Mutations in an antibody Fv directed at a bacterial PH domain-containing protein

The binder, an antibody Fv, covered an arginine-rich helical surface of a bacterial PH domain-containing protein, along with neighboring strands and loops. All structures and effects on binding were computed, and none has been tested experimentally. Residues are numbered sequentially along each chain, not by an antibody convention.

Target sequence: MHITKVRARDVRRDKHADRVSGVLLLETESGQISLNVTAPAKEASDDALWLDALRQLRRLPEFRRDVTRITLAASALDGMCAEA

Starting Fv, the first running best: VH: QVQLQESGPGLVKPSETLSLTCTVSGGSINSSKYEWGWIRQPPGKGLEWIGSIYFGRTTSYNPSLKSRVTISVDTSKNQFSLKMNSMTAADTAVYYCARGKLVLDPETGNVLGDLFDYWGQGTLVTVSS VL: QSALTQPPSVSGAPGQRVAISCTGSSANTGGLEPVHWYQQLPRTAPKLLIYGGDQRPSGVPDRFSGSQSGTSASLVITGLQPEDEADYFCQSLDSSTGSLVFGTGTKVTVL

In silico complex, binder last:
């Protein structure tokens, strides 16, 4: 899988659960993938949400069939959380 | 510096449930950077990954053990725990807790792999009547 | 059992070079995921020695080196020392199951 762009949408803070959640949209050569992601509120950064997505892609059964190695275009993560 | 310490009974009767706890100090267990794993080693034998958890989310279990293993997190105590049902003599082993890490190339973002960078000292669990 | 195969033992005299192979199953469609190596001294916990195939953490002597190509990885110890007598394990991700997998282990004996 080669990922050309990552965008975050619907990012929101849940104060009661002390977490941030959102949806990452991954643009790949074979199409778009959508992932629900979460991170601890105190570590809510683009890097934290991206790490959660990577762990799902690498470890969960629903993604492994089409993914044997993940690579990124040089600017794929640039501006990931820029959309309001 | 992060330190991990296993605690729990050293002796378990056949068919009973093993319950182990790992206490983490020098760092928060509630982190997106790390996963928290259990690995065991039968005496004189190799290492076997049991399972891992991160940020209060069930991540994965070794398929051969999945039906009888539960891993949980208590963030208020900075601890994570292992429960393993239906223990037999074959489950006699040293049990390690460890901090897992997904390493990325800082320049490219490419994955350098999933590894365990800090380990507890291990605790021997003997299954015997 | 484990999908990562290592020789059961290797030996060398002090100052010599030893190499440990770690071979994955060819069933993986993308090849072998990055391999990590652990040293386990007698009666101690494993310690990370090499990661990402060839990266050396701070504090690990440069006589330890790793390489990886295709379905195989290798750990090399040059200038073998008596304190290097230990068990060595490789570890990777089995991409077909999402499981973390350790190799079968290699005992290094210093003669």
């Amino acid at each position: 899988m080669h990922i050309t762009k990552v965008r975050a949408r619907d990012v929101r803070r849940d104060k009661h659960a002390d977490r941030v959640s959102g949806v990452l949209l991954l643009e790949t050569e074979s199409g778009q993938i959508s992932l629900n992601v979460t991170a601890p509120a105190k570590e809510a950064s683009d890097d934290a949400l991206w790490l959660d997505a990577l762990r799902q892609l690498r470890r969960l059964p629903e993604f492994r069939r089409d993914v044997t190695r993940i690579t990124l275009a040089a600017s794929a993560l640039d501006g990931m959380c820029a959309e309001a | 510096q992060v330190q991990l310490q296993e605690s729990g009974p050293g002796l378990v009767k056949p068919s009973e449930t093993l319950s182990l706890t790992c206490t983490v100090s020098g760092g928060s267990i509630n982190s997106s950077k790390y996963e928290w794993g259990w690995i065991r080693q039968p005496p004189g034998k190799g290492l076997e990954w049991i399972g891992s958890i991160y940020f209060g989310r069930t991540t994965s279990y070794n398929p051969s053990l999945k039906s009888r293993v539960t891993i949980s997190v208590d963030t208020s105590k900075n601890q994570f725990s292992l429960k393993m049902n239906s223990m037999t003599a074959a489950d006699t082993a040293v049990y390690y807790c460890a901090r897992g890490k997904l390493v990325l190339d800082p320049e490219t973002g490419n994955v350098l792999g999933d590894l365990f960078d800090y380990w507890g000292q291990g605790t021997l669990v003997t299954v015997s009547s | 059992q484990s999908a990562l195969t290592q020789p059961p033992s290797v030996s060398g005299a002090p100052g010599q070079r030893v190499a440990i192979s770690c071979t994955g199953s060819s069933a993986n469609t993308g090849g072998l995921e990055p391999v990590h190596w652990y040293q386990q001294l007698p009666r101690t916990a494993p310690k990370l020695l090499i990661y990402g195939g060839d990266q050396r953490p701070s504090g690990v002597p440069d006589r330890f080196s790793g390489s990886q190509s295709g379905t195989s990885a290798s750990l090399v110890i040059t200038g073998l020392q008596p304190e290097d007598e230990a068990d060595y394990f490789c570890q990777s991700l089995d991409s077909s199951t999402g499981s973390l997998v350790f190799g079968t282990g290699t005992k290094v004996t210093v003669l």

Design 1. Heavy N30D + light L32G came out ahead in the prediction and became the running best. In CDR-H1, heavy N30 had grazed target D18, P40 and E43, whereas the aspartate lay loosely near P40, K42 and E43. In CDR-L1, light 32 lost its backbone hydrogen bond to target R69. An added negative charge may suit this basic surface, but the contacts did not explain the gain.

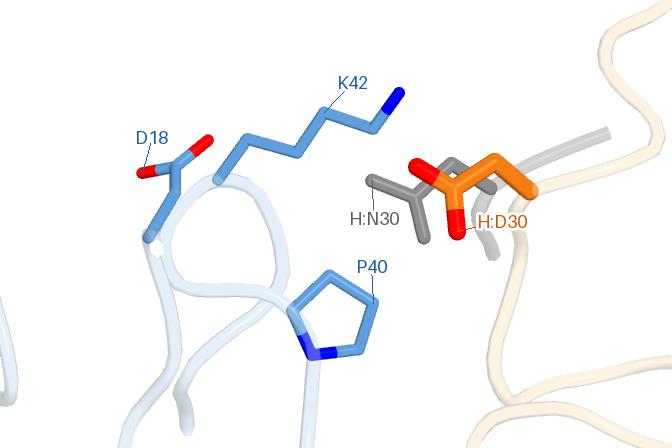
Heavy N30D near target D18, P40 and K42, with the old side chain in gray, the new one in orange and target residues in blue. Throughout, dashed lines are the polar contacts of just the one model drawn; some don't hold up in repeat predictions, and the text doesn't count them.

Design 2. Heavy Y54R + heavy L104T was predicted to impair binding severely. Heavy Y54 in CDR-H2 had rested against target R55, and heavy L104 in CDR-H3 against target L54. The variant could not be placed reliably. Charge repulsion from R55 and a poorer hydrophobic match to L54 were both plausible causes.

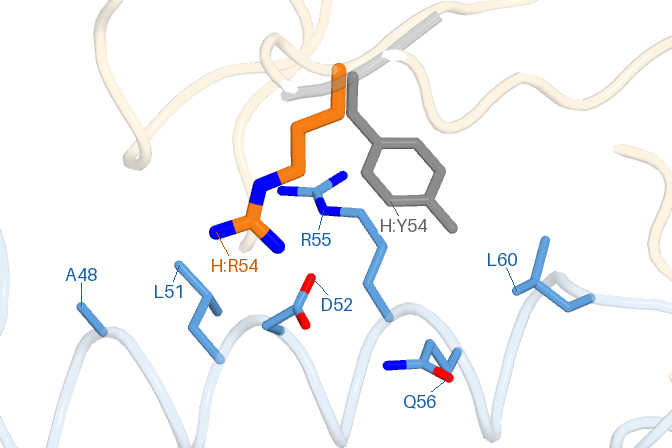
Heavy Y54R, laid onto the earlier pose, with target D52, R55 and Q56.

Design 3. Heavy Y34W + heavy G109H left predicted affinity about unchanged and was not kept. Tryptophan, like tyrosine, only brushed target R55, and the CDR-H3 histidine lightly met target L77 as well as L72. Elsewhere, heavy Y54 gained a hydrogen bond to target R59 while light G98 lost one. Both mutated positions seemed peripheral enough to accept extra bulk.

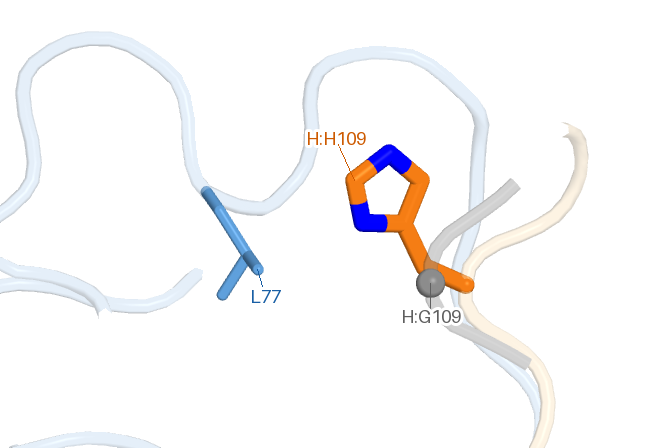
Heavy G109H beside target L77.

Design 4. Heavy Y54I + heavy L102Y fell far behind in the prediction. Heavy L102 in CDR-H3 had nestled among target L51, L54 and R58, and the variant had no dependable pose. Tyrosine may have been too large for that site, or isoleucine a poor substitute for the ring of heavy Y54 against target R55.

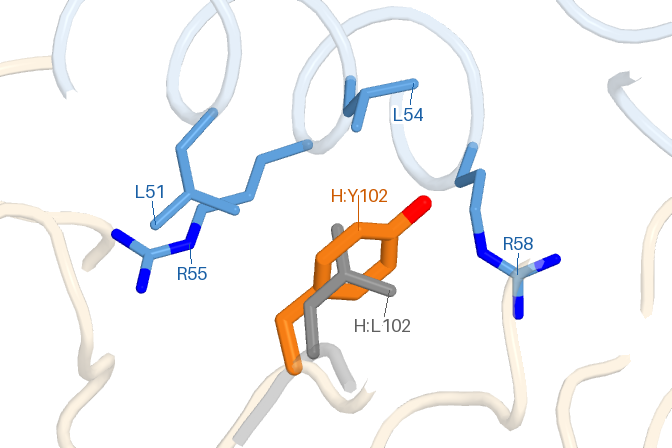
Heavy L102Y among target L51, L54, R55 and R58.

Design 5. Heavy D114W + light G32W was expected to be a weaker binder. Heavy D114 in CDR-H3 had formed salt bridges with target R58 and R59, whereas tryptophan merely lay against R55 and R58. Light 32 stayed marginal to target R69. Heavy Y54 and R57 gained contacts with target T38, but heavy L102 left R58 and backbone hydrogen bonds to R55 and R59 disappeared. The lost charge pairing was the likeliest cost.

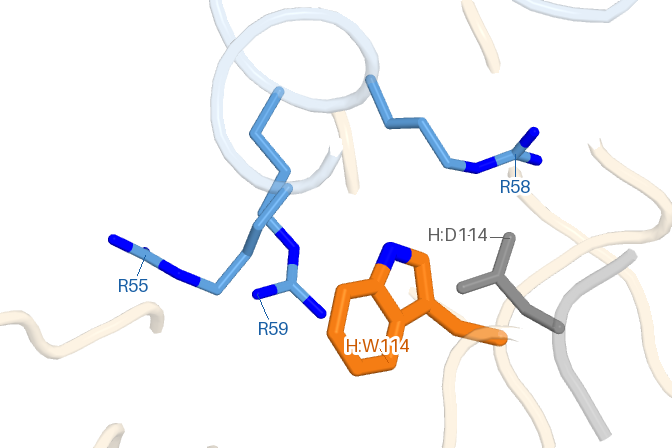
Heavy D114W with target R55, R58 and R59.

Design 6. With heavy S28G + heavy S31I, predicted affinity fell sharply. In CDR-H1, heavy S28 had only skimmed target K42, but heavy S31 had hydrogen-bonded to target E43, which an isoleucine side chain cannot do. Glycine may also have loosened the loop, although the new pose was too uncertain to show either effect.

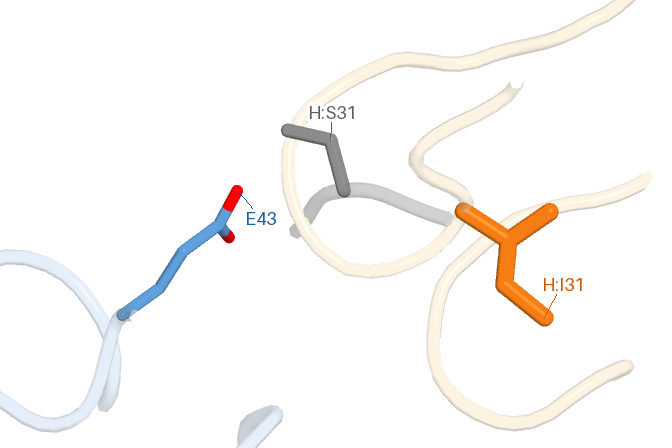
Heavy S31I, laid onto the earlier pose, beside target E43.

Design 7. Light E33T + light S95H was predicted to destabilize the complex greatly. Light E33 in CDR-L1 had made a salt bridge with target R58, while threonine held no lasting contact. The CDR-L3 histidine settled against target T68, where serine had grazed R64 and V67. Despite new contacts from heavy D30 and Y54, heavy F55 withdrew from target T38 and A39, and heavy L102 from R58. Leaving R58 less well partnered probably contributed.

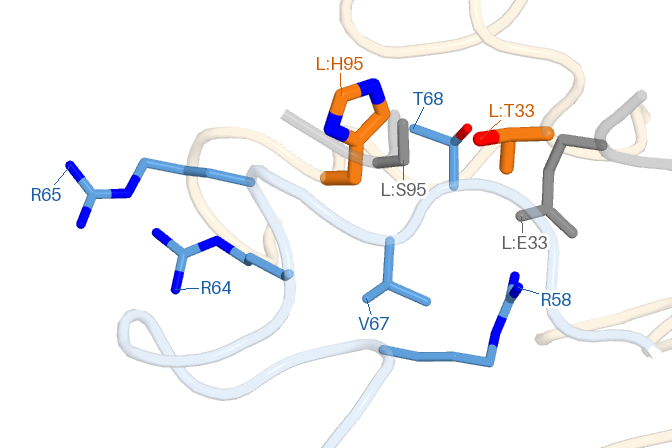
Light E33T + light S95H with target R58, R64, V67 and T68.

Design 8. Heavy L102N + heavy V111G was expected to be a much weaker binder. Both original CDR-H3 side chains had covered target L54 and R58, with heavy L102 also reaching L51. No convincing pose emerged. A polar amide and a glycine presumably left too little hydrophobic surface to cover the target leucines.

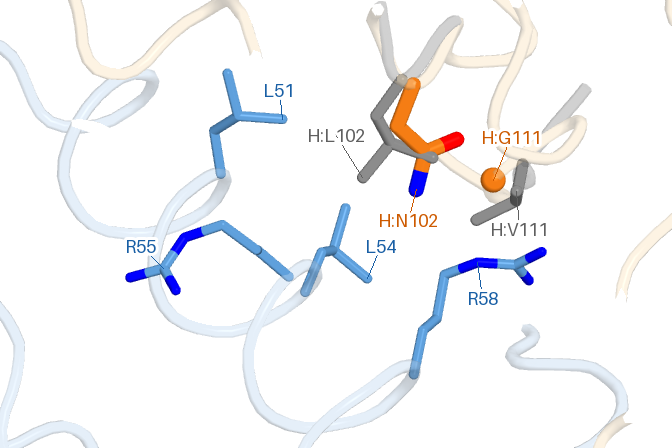
Heavy L102N + heavy V111G with target L51, L54, R55 and R58.

Design 9. Heavy F55L + light L93F was predicted to improve binding and became the running best. The CDR-H2 leucine kept the contacts with target T38 and P40 and exchanged A39 for D52. In CDR-L3, phenylalanine lay against target R58 and R59, which leucine had only brushed. Heavy E35, Y54 and S60 gained contacts with target R55, D52 and R59, respectively, although heavy K33 and light G98 lost backbone hydrogen bonds. An aromatic face suits arginine, but either mutation could have produced the gain.

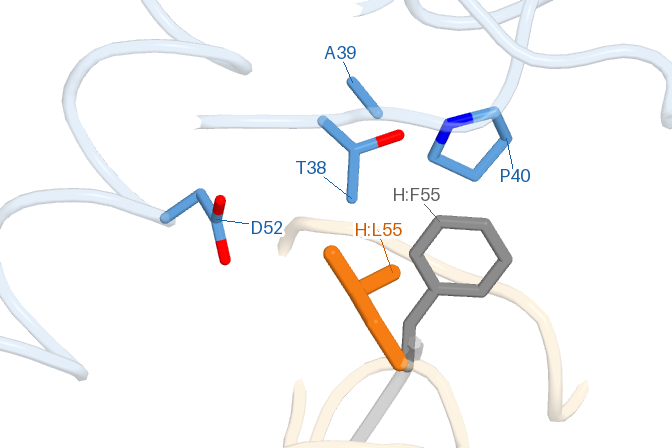
Heavy F55L with target T38, A39, P40 and D52.

Design 10. Light S95L + light G98A came out level in the prediction and was not kept. The leucine reached across target V67, T68 and R69, and the alanine met R59 and R64, where the original residues had made only glancing contact. Extra packing at this edge apparently added little.

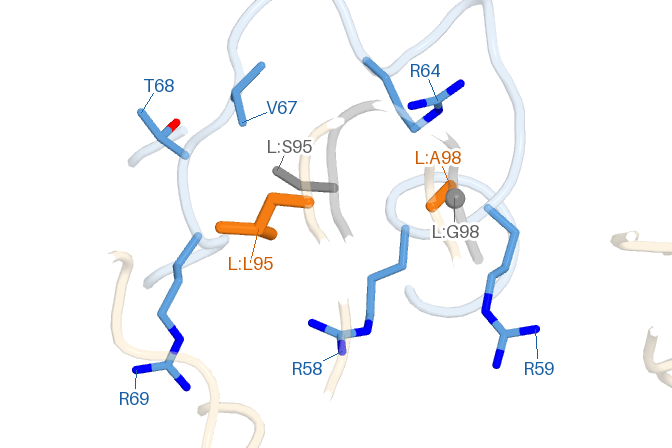
Light S95L + light G98A with target R59, R64, V67, T68 and R69.

Design 11. Predicted affinity fell with heavy R57L + light F93L. Heavy R57 in CDR-H2 had lain along target T38 and formed a salt bridge with D52, and leucine did neither. Restoring light L93 kept the contact with target R58 but gave up R59. Heavy E35 and S60 also lost packing against R55 and R59. Both the missing charge and the missing ring may have mattered.

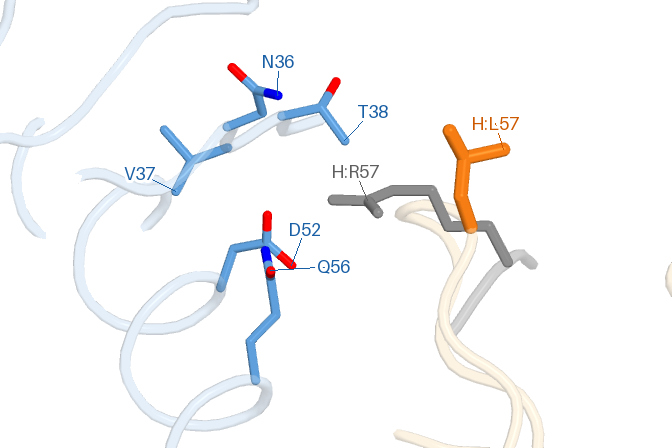
Heavy R57L near target T38, D52 and Q56.

Design 12. Heavy K101R + light G98K came out behind in the prediction. Heavy 101 in CDR-H3 remained marginal to target R55. The new light-chain lysine hydrogen-bonded to the backbone of target F63 and leaned on R64. Heavy Y54 gained a hydrogen bond to target D52, while heavy S60 lost packing against R59. A long, positive side chain among target arginines may have cost more than its contacts returned.

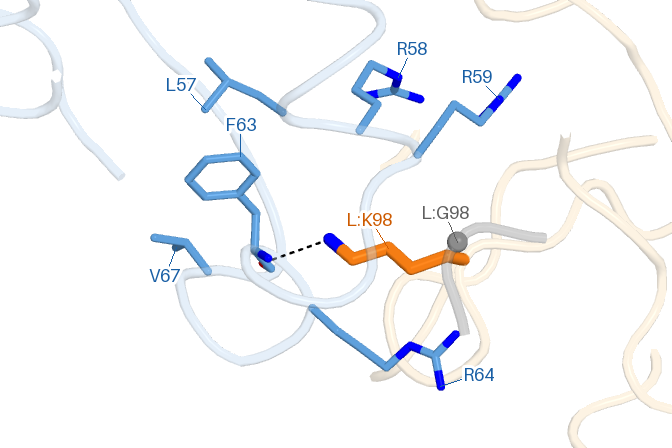
Light G98K with target R58, R59, F63 and R64.

Design 13. Heavy D114E + light S95L made no clear difference to predicted binding and was not kept. Glutamate preserved the salt bridges that aspartate now made with target R55, R58 and R59, and the leucine again covered V67, T68 and R69. Light E33 also paired with R69, and the CDR-L3 backbone gained hydrogen bonds to R59 and R64. Together with design 5, this suggested that charge mattered more than exact length at heavy 114.

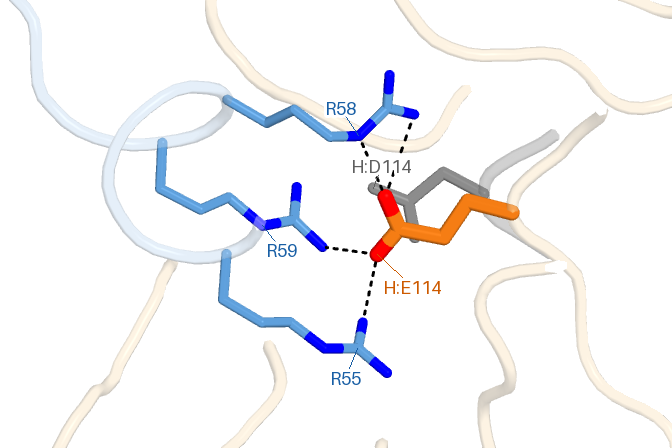
Heavy D114E with target R55, R58 and R59.

Design 14. Heavy R57F + heavy T108Y was predicted to destabilize the complex. Like leucine before it, phenylalanine lost target T38 and the salt bridge with D52. The CDR-H3 tyrosine reached target A74, where threonine had skimmed L72. Hydrogen bonds formed to target W50 and R55, but others to R59 and L72 vanished, and heavy L55 left T38. The loss shared with design 11 pointed to the charge pair with D52.

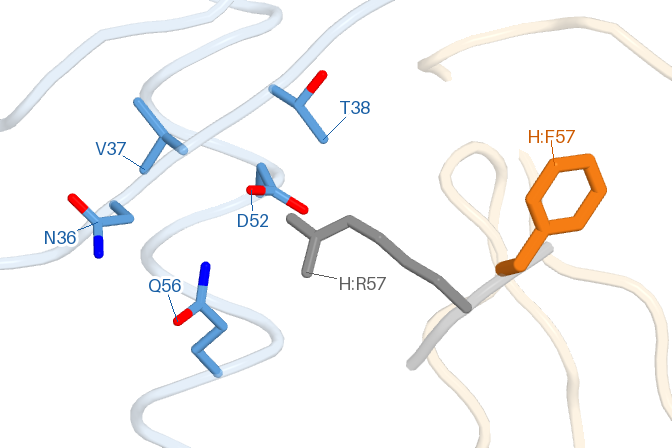
Heavy R57F near target T38, D52 and Q56.

Design 15. Heavy D30G + heavy L102E was predicted to impair binding greatly. In the running best, heavy D30 had formed a salt bridge with target R19 and rested against P40, which glycine scarcely reached. Heavy L102 had covered target L54, R55 and R58, whereas glutamate paired with R58 and R59 in a different binding pose. The new salt bridges apparently could not replace the hydrophobic fit, the R19 pairing, or both.

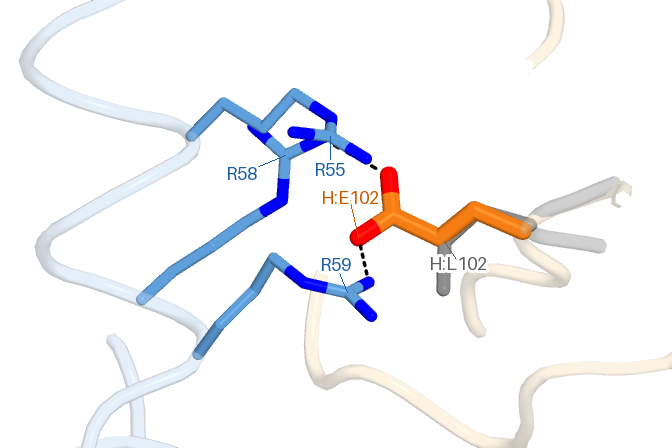
Heavy L102E with target R55, R58 and R59, the old binder laid onto the new pose.

Design 16. Heavy S31E + light G98F came out far behind in the prediction. Glutamate lost the serine's hydrogen bond to target E43 and put a like charge nearby. Phenylalanine lay against target P61 and R64. Heavy K33 regained its backbone hydrogen bond to target R55, but heavy D114 lost its salt bridge there. The missing bond to E43 and bulk at light 98 may both have contributed.

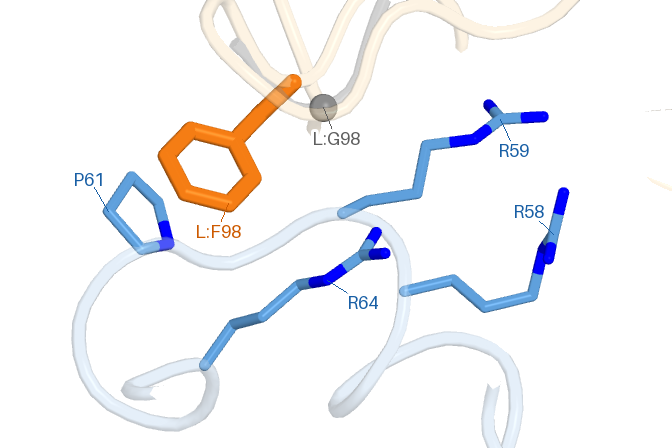
Light G98F with target R58, R59, P61 and R64.

Design 9 was the best overall, carrying heavy N30D + heavy F55L + light L32G + light L93F. It was expected to be a much stronger binder than the starting Fv, and its interface was modeled with moderate confidence.

Final Fv: VH: QVQLQESGPGLVKPSETLSLTCTVSGGSIDSSKYEWGWIRQPPGKGLEWIGSIYLGRTTSYNPSLKSRVTISVDTSKNQFSLKMNSMTAADTAVYYCARGKLVLDPETGNVLGDLFDYWGQGTLVTVSS VL: QSALTQPPSVSGAPGQRVAISCTGSSANTGGGEPVHWYQQLPRTAPKLLIYGGDQRPSGVPDRFSGSQSGTSASLVITGLQPEDEADYFCQSFDSSTGSLVFGTGTKVTVL

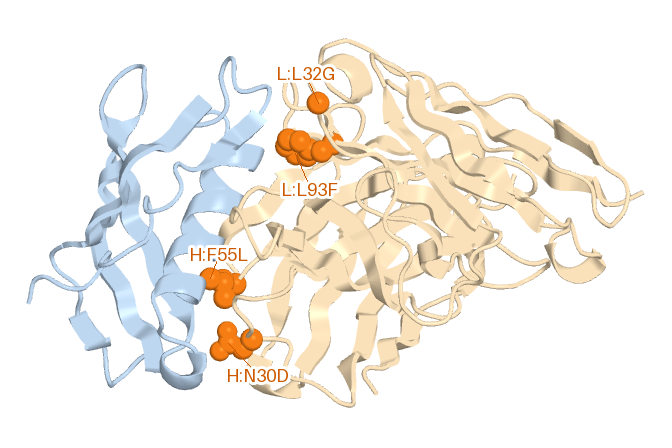
The final complex, with the target in pale blue, the binder in pale orange and side chains that differ from the start as orange spheres.

Because mutations were always paired, preferences at single positions remained inferences. The predictions favored acidic partners for target R55, R58 and R59, supplied by heavy E35, heavy D or E at 114, and light E33, with aromatic rings at heavy 54 and light 93 lying against those arginines. They favored aliphatic side chains at heavy 102, 104 and 111 over target L51 and L54. Around this core, the best design placed heavy R57 against target D52, heavy L55 against T38 and P40, heavy D30 against R19, and the small hydrogen-bond donor heavy S31 against E43.

The predictions argued against removing these charge pairs, replacing heavy Y54 or S31, putting polar or bulkier residues at heavy 102, and going much larger than alanine at light 98. Added contact at the rim, as with leucine at light 95, brought no predicted benefit.